Client: The target is DNA polymerase III from Bacillales.

Target sequence: MFLYHMVIHNNIFENISPQIVLKEGLNYKTSTKWYSKSANLFPDLTERFRPANLPKWIDFEVAFGVDLEVDESPHYRFPVFSDKILVFNRDISSDLFAYIEDMYDGGKGRIIEGLPSKEDLMKNYWASMNTLEDYLNNKPFNNPEVYIFEQVPAKLIDYIE

Starting minibinder sequence: NRLLEILQALLGVVKDASNPGTSEAVEDLADAVDAFEAEDSVESTEAVEDAFISAAEAFDAAGNTRVVEILGSVYRIARRHRMRKKKQ

A model of the two together, with the target as the first chain:
């Protein structure tokens, strides 16, 4: 089974050349734009609802995003090689973005009709956590948000143009 | 339309963070969001994506890396929306 990491050709969202990635591997530093994770928008809220006793390697600061399906080129492709891969419900993280103003408007505790509170969304986001194997077996939701919490070795990476 | 709600919330953040060096890119982004509001299509979503890249370039030049990070996250949401539209 393969995982995919989209390449965005512009100076802002892709800072690292494919030549460097193919030499050094993929991680949160060489994929820089994948650092913009929904969980990192609300770091205090994310930490508040983090389940007790999770391994320390579950750390969104060193994670980067991947896709289970390819949608266009260019992209990196590599096999599943690690069990440090987690799947969250992307619909919940997308709903959290509706609260983005709370981070910049002094955290007024905005209420959005038809949407759970940001606290409930973050609680449900953590509760959506699956291993990749469990997600693939059970398909508990339609829109997976997939993170890898370690480096992909360069030797495993194909650059598809 | 959840993407429209996200885009409108983001515009509030971006306008509050704007300065003379970013104002043109912010106006262009607002125009792209208005076009997407009028018609949710592959073309209007692509225009939003292009405006996000231009805004990210402007805010990066202004040294506002947090706004660049937020723009990157919403850009990916918009790109996924466009790709789903293409499959329809």
């Amino acid at each position: 089974m393969f995982l995919y990491h989209m390449v965005i050709h512009n100076n802002i969202f892709e800072n690292i050349s494919p030549q460097i990635v193919l030499k050094e591997g993929l991680n949160y530093k060489t994929s820089t734009k994948w650092y913009s994770k929904s969980a990192n928008l609300f770091p205090d809220l994310t930490e508040r609802f983090r389940p007790a006793n999770l391994p320390k390697w579950i750390d969104f600061e060193v994670a980067f995003g991947v896709d289970l399906e390819v949608d266009e080129s260019p992209h990196y492709r590599f096999p599943v090689f690690s069990d440090k891969i987690l799947v969250f419900n992307r619909d919940i993280s997308s709903d959290l973005f509706a609260y983005i103003e709370d981070m910049y408007d002094g955290g007024k505790g905005r209420i959005i009709e038809g949407l759970p509170s940001k606290e409930d969304l973050m609680k449900n986001y953590w509760a959506s956590m699956n291993t990749l194997e469990d997600y693939l077996n059970n398909k508990p939701f339609n829109n997976p948000e997939v993170y890898i919490f370690e480096q992909v070795p360069a030797k495993l990476i194909d650059y598809i143009e | 339309n959840r993407l429209l709600e996200i885009l409108q919330a983001l515009l509030g953040v971006v306008k509050d963070a704007s300065n003379p060096g970013t104002s043109e890119a912010v106006e262009d982004l607002a125009d792209a969001v208005d076009a997407f509001e009028a018609e949710d299509s592959v073309e209007s979503t692509e225009a939003v994506e292009d405006a996000f890249i231009s805004a990210a370039e402007a805010f990066d030049a202004a040294g506002n890396t947090r706004v660049v990070e937020i723009l990157g996250s919403v850009y990916r949401i918009a790109r996924r929306h466009r790709m789903r539209k293409k499959k329809q």

All structures and effects here are computed predictions, and none is confirmed by experiment.

What does R79->K in the binder's helix 4 do?

Consultant: Predicted binding is unchanged. Like arginine, lysine rests against target M6 and forms a salt bridge with target E72, though some packing against E72 is lost. Either positive side chain seems adequate, and the starting design stays.

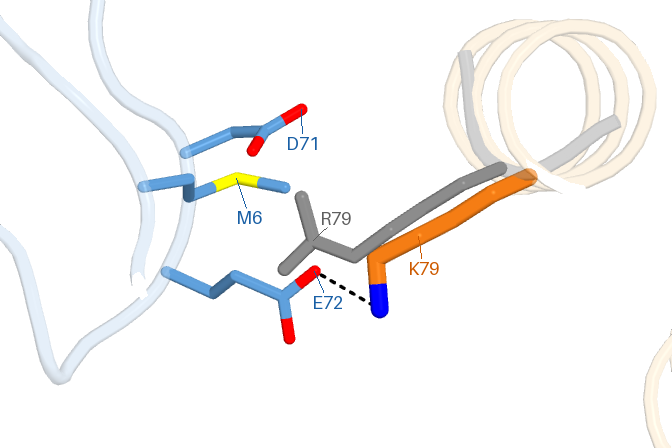
R79->K, with the old side chain in gray, the new one in orange, and target M6, D71 and E72 in blue. Only one of the repeated predictions is pictured each time, with dashes for its possible hydrogen bonds; a bond that most other predictions lack is treated as absent in the text.

Client: What about I53->V in helix 3 with E69->D in helix 4?

Consultant: Expected affinity is about the same. The smaller valine still touches target N10 and adds F13. Binder position 69 trades a glancing contact with target S36 for a salt bridge to K33, and binder E57 gains a hydrogen bond to target N11. These additions bring no net benefit, so neither swap is kept.

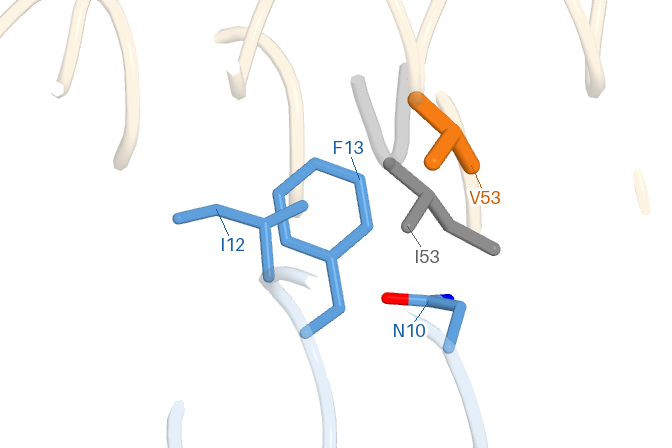
I53->V beside target N10, I12 and F13.

Client: And A56->I in helix 3 with E69->R?

Consultant: Predicted binding is reduced, and the pair is dropped. Binder A56 originally fits against target I12 and F13, but this variant cannot be placed reliably on the target. Isoleucine may crowd that spot, or arginine may be repelled by target K33. Either swap could be responsible.

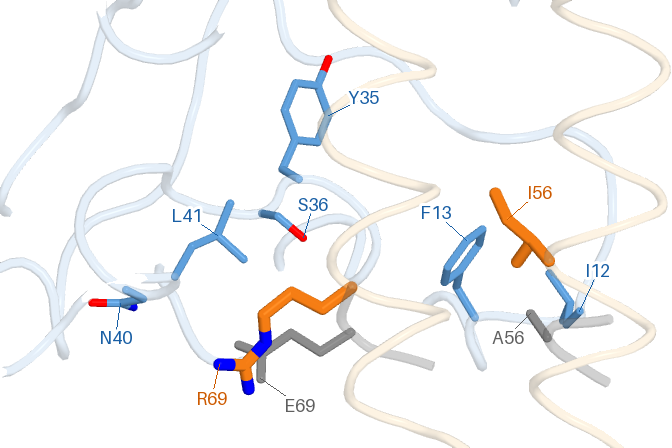
A56->I and E69->R with target I12, F13, Y35, S36, N40 and L41.

Client: How does R2->E in helix 1 fare with Y75->Q in helix 4?

Consultant: This variant is expected to reduce affinity and is set aside. In the starting design, binder R2 pairs with target D95, and binder Y75 lies against target I8. Charge reversal or lost aromatic packing could hurt, but the new binding geometry is too uncertain to tell.

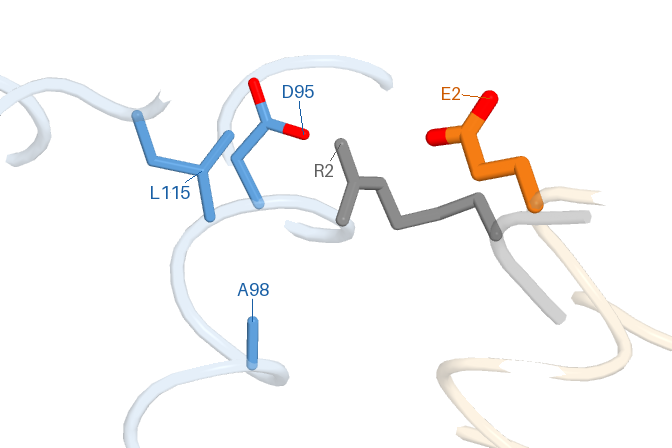
R2->E near target D95, A98 and L115.

Client: What happens with R79->H?

Consultant: Predicted binding holds steady. Histidine keeps the contact with target M6 and replaces the salt bridge to target E72 with a hydrogen bond. Binder R82 also loses its bridge to E72, suggesting that these charge pairs contribute little. R79 stays.

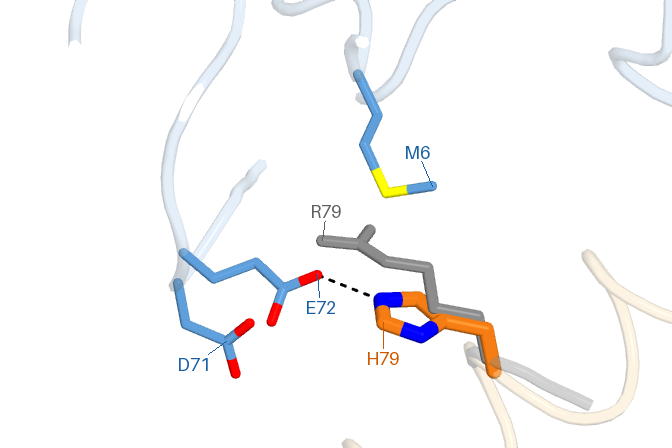
R79->H beside target M6, D71 and E72.

Client: And R82->K, further along helix 4?

Consultant: No real change in affinity is expected, so R82 remains. Arginine pairs with target E72, whereas lysine finds no stable partner. That salt bridge again looks dispensable.

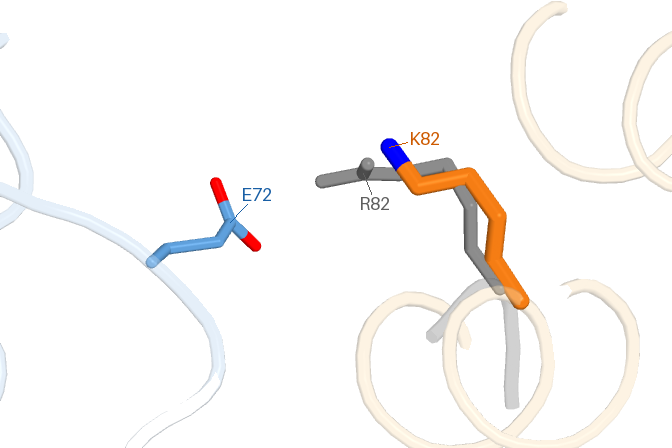
R82->K with target E72.

Client: What about R66->Q with E69->D, both in helix 4?

Consultant: Predicted binding is unchanged. Binder R66 only grazes target M103 and Y104, while glutamine settles against Y104. Binder D69 brushes target K33 in place of S36. These look like minor rearrangements, and neither swap carries forward.

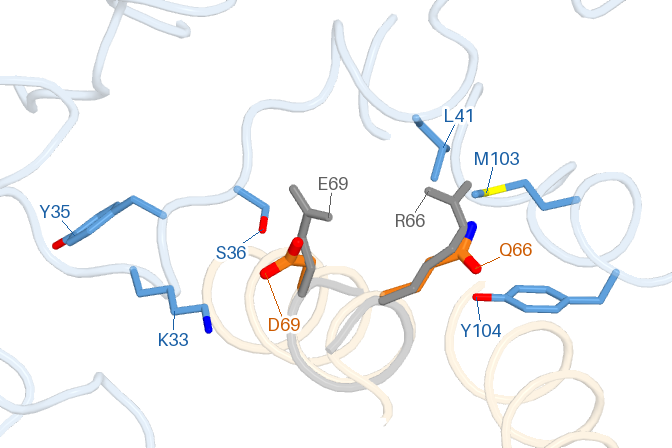
R66->Q and E69->D with target K33, S36, M103 and Y104.

Client: What comes of D16->K in helix 1 with R76->I in helix 4?

Consultant: The pair is expected to enhance affinity, making this the best design so far. Binder D16 has no stable partner, but lysine forms salt bridges with target E101 and D105. Binder R76 touches target M6 and pairs with D67, yet sits near the target's positive R90. Isoleucine gives up those contacts and lies against target I8. Binder R2 also gains contact with target S94, and binder E69 with target W34.

Better charge matching and nonpolar packing are both plausible causes, but neither swap can be credited alone. Both carry forward.

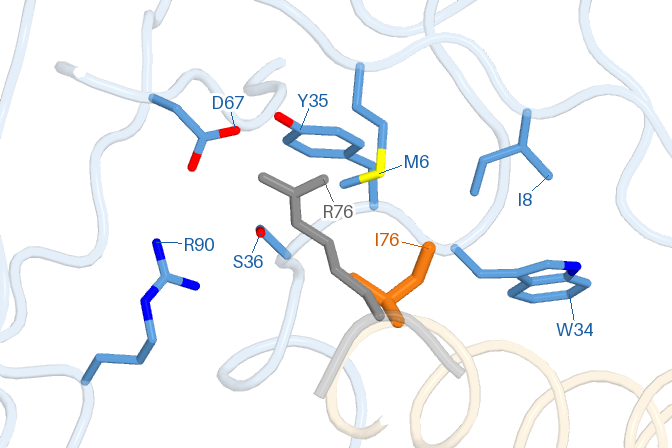
R76->I among target M6, I8, W34, D67 and R90.

Client: On that background, what does E57->N in helix 3 do?

Consultant: It leaves predicted binding where it is, and E57 stays. Both side chains hydrogen-bond to target N11 and touch I12, so the negative charge appears unnecessary.

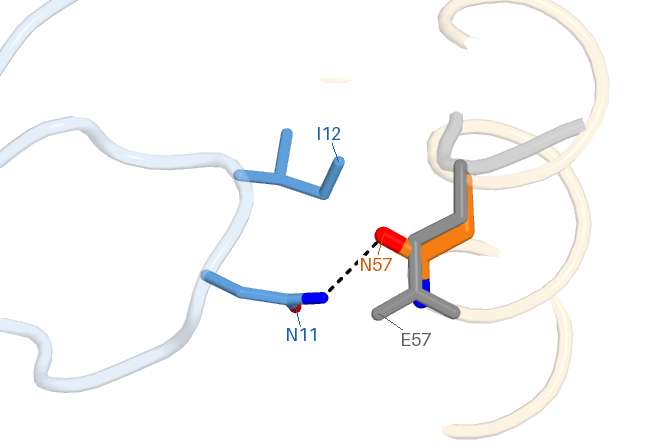
E57->N beside target N11 and I12.

Client: And E57->R?

Consultant: Expected affinity is again similar, and the swap is not kept. Arginine retains contact with target I12 but loses the hydrogen bond to N11, while a few contacts shift elsewhere. This position seems to tolerate either charge or none.

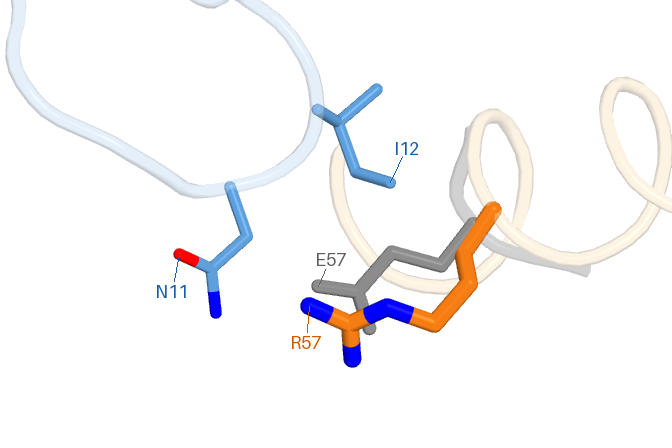
E57->R beside target N11 and I12.

Client: What about I6->Y in helix 1 with N64->T in a loop?

Consultant: Predicted binding is sharply reduced, so both are dropped. Tyrosine keeps isoleucine's contact with target F97 and adds hydrogen bonds to S94, but binder R2 loses its packing against target S94, D95 and L115. Threonine loses asparagine's faint contact with target Y104. The bulky ring may displace the start of helix 1, though the two effects cannot be separated.

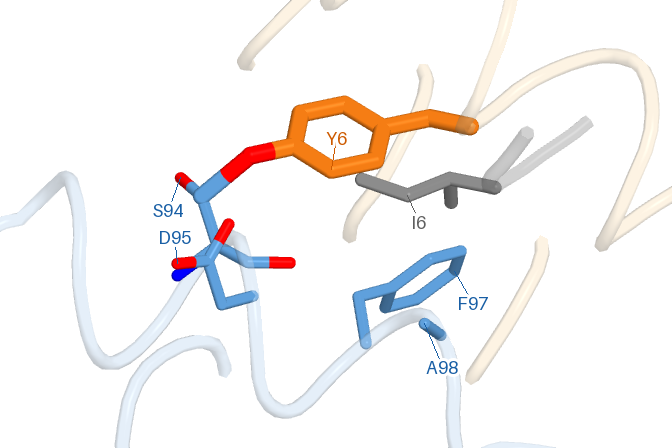
I6->Y among target S94, D95, F97 and A98.

Client: How does R80->A in helix 4 compare?

Consultant: It is expected to reduce affinity. In the best design so far, binder R80 forms a salt bridge with target D67 and lies along target R90 despite their like charges. Alanine reaches neither, and packing against target S94, F13 and I8 thins elsewhere. Arginine's contacts apparently outweigh the repulsion, and it stays.

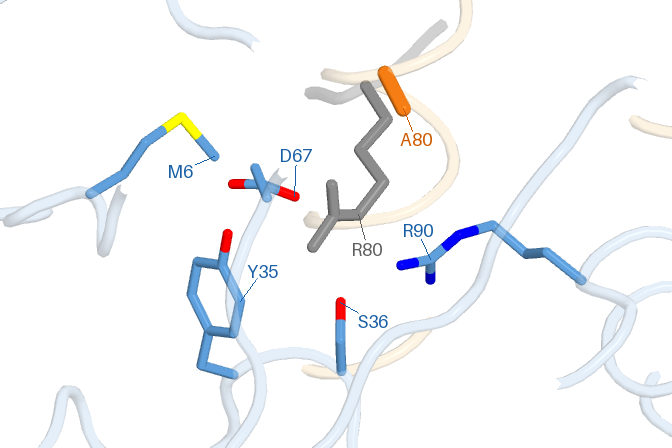
R80->A near target M6, Y35, D67 and R90.

Client: And R66->A together with E69->D?

Consultant: Predicted binding is essentially unchanged. Alanine loses arginine's hydrogen bond to the target M103 backbone and its contact with Y104. Binder position 69 goes from resting against target W34 to making a backbone hydrogen bond with it, plus salt bridges to target K33 and K37. Gains and losses may cancel, or all may be minor. Neither swap is adopted.

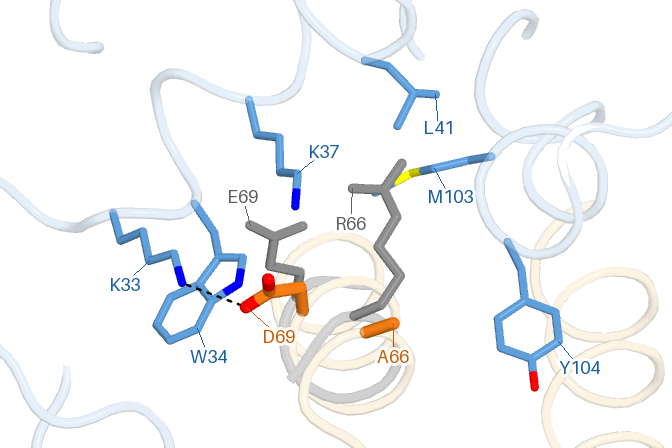
R66->A and E69->D with target K33, W34, K37, M103 and Y104.

Client: What does R2->N do?

Consultant: Modelled affinity stays about level, and the swap is not kept. Arginine touches target S94, D95 and L115 and forms a salt bridge with D95, while asparagine makes no lasting contact. Arginine thus seems to offer little net benefit here.

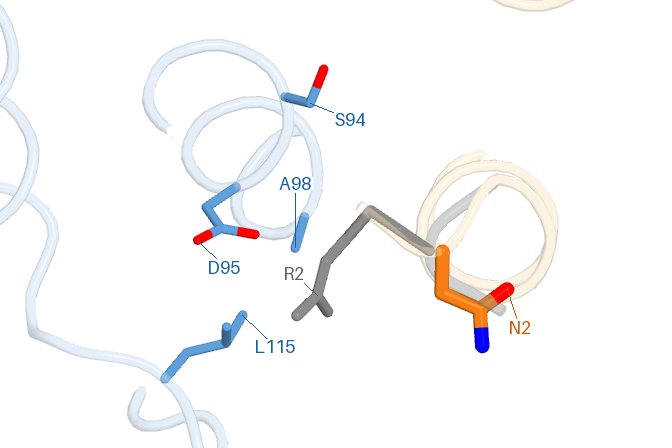
R2->N near target S94, D95, A98 and L115.

Client: What about F52->I in helix 3?

Consultant: Predicted binding is greatly improved, and this becomes the best design so far. Phenylalanine only skims target F13, whereas isoleucine sits against it. In helix 1, binder A9 and L10 also gain contact with target I100. The smaller, branched side chain may let the helices settle more snugly onto both nonpolar patches.

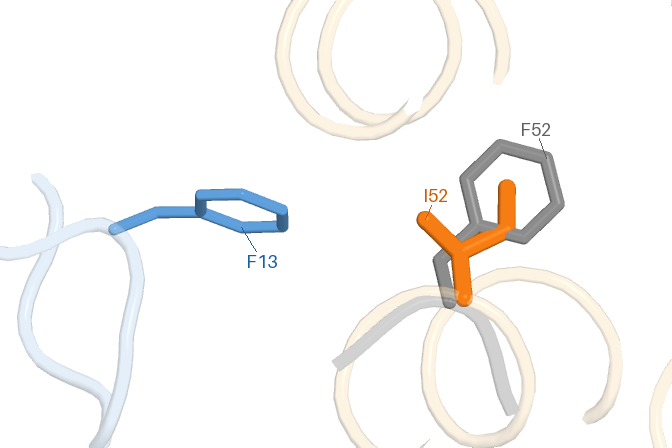
F52->I beside target F13.

Client: With I52 in place, how does R80->I fare?

Consultant: Predicted binding is reduced, so R80 stays. Isoleucine loses the bridge to target D67 and scarcely reaches M6 and R90, while packing around target F97 and I100 is reshuffled. Since alanine also falls short, this position probably needs arginine's reach, its charge or both.

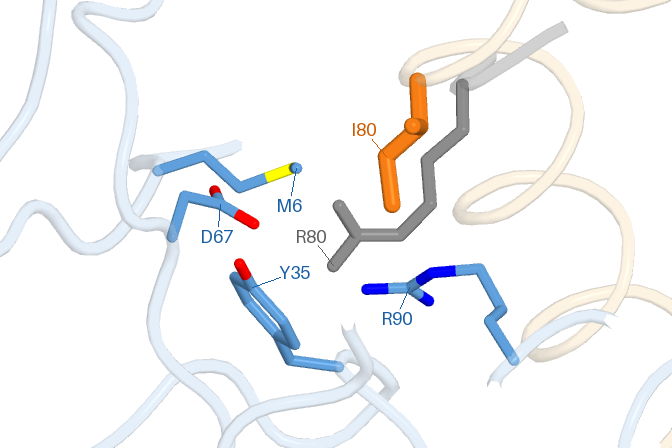
R80->I near target M6, Y35, D67 and R90.

Client: And R2->I?

Consultant: This swap is expected to enhance affinity and joins the best design so far. Isoleucine stays against target S94 and D95, giving up the salt bridge and the contact with target L115. Because asparagine makes no difference on the earlier background, the gain probably comes from compact nonpolar packing more than from removing arginine.

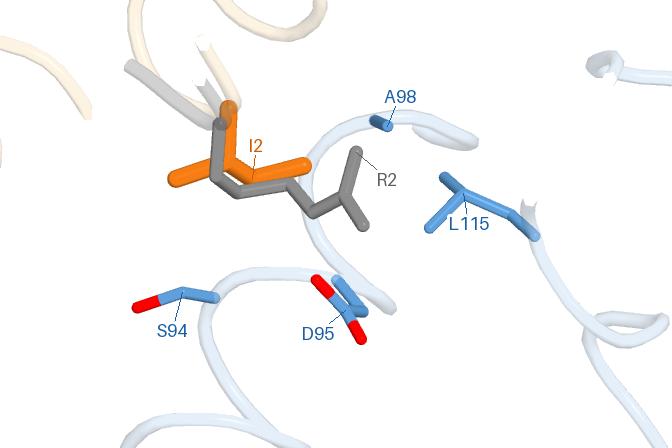
R2->I near target S94, D95, A98 and L115.

Client: What happens with A9->M in helix 1?

Consultant: A large drop in affinity is predicted, and A9 stays. Alanine fits against target I100, while methionine only brushes target A98 and E101. Binder I2, L10 and K16 lose contacts with target D95, I100 and E101, respectively. The longer side chain likely wedges helix 1 out of place, and new packing by binder I70 and V74 does not compensate.

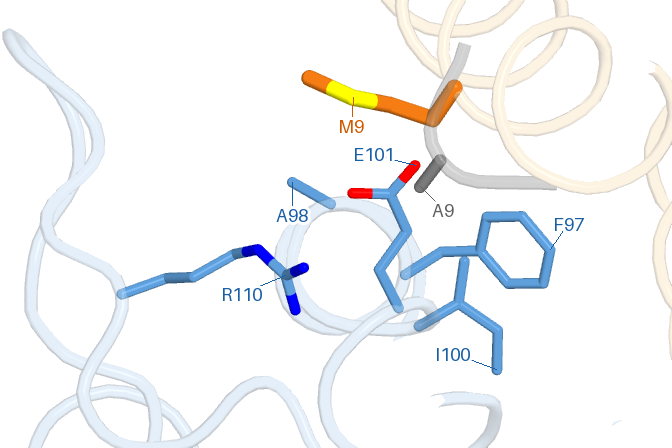
A9->M among target F97, A98, I100, E101 and R110.

Client: Which design is best overall?

Consultant: The one carrying R2->I, D16->K, F52->I and R76->I. Its predicted binding is far better than the starting design's, and its interface is modelled with confidence.

Final sequence: NILLEILQALLGVVKKASNPGTSEAVEDLADAVDAFEAEDSVESTEAVEDAIISAAEAFDAAGNTRVVEILGSVYIIARRHRMRKKKQ

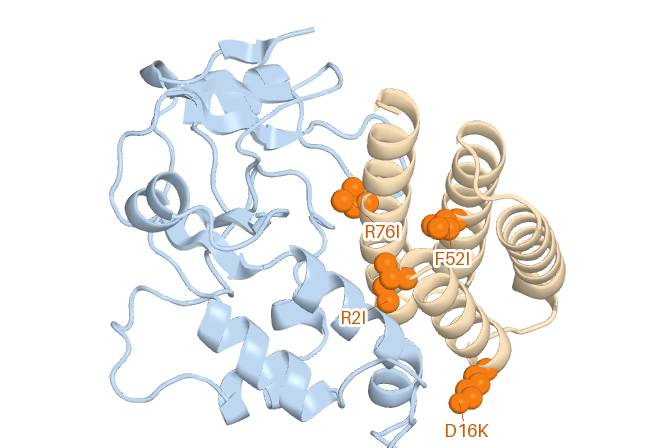
The whole final complex, with the target in pale blue, the binder in pale orange and the side chains that differ from the start as orange spheres.

Client: So what does this target want from a binder?

Consultant: The predictions favor compact nonpolar side chains on two surfaces. Binder I2, I6, A9, L10 and V13 follow the target helix from S94 to Y104, with binder I77 also meeting target F97. Binder I52, I53, A56, Y75 and I76 cover the target loop bearing I8, I12 and F13. Single swaps support isoleucine at position 2 and especially at 52.

They also favor long, positive side chains at selected sites: binder R80 facing target D67, and binder K16 facing target E101 and D105, although K16 is supported only together with I76. Binder positions 57, 66, 79 and 82 tolerate the swaps tried, and extra polar contacts alone promise no gain.

The predictions argue against added bulk at binder position 9, and probably at 6, and against shorter nonpolar residues at 80. A56->I, E69->R, R2->E and Y75->Q also warrant caution, though their expected costs are known only in pairs.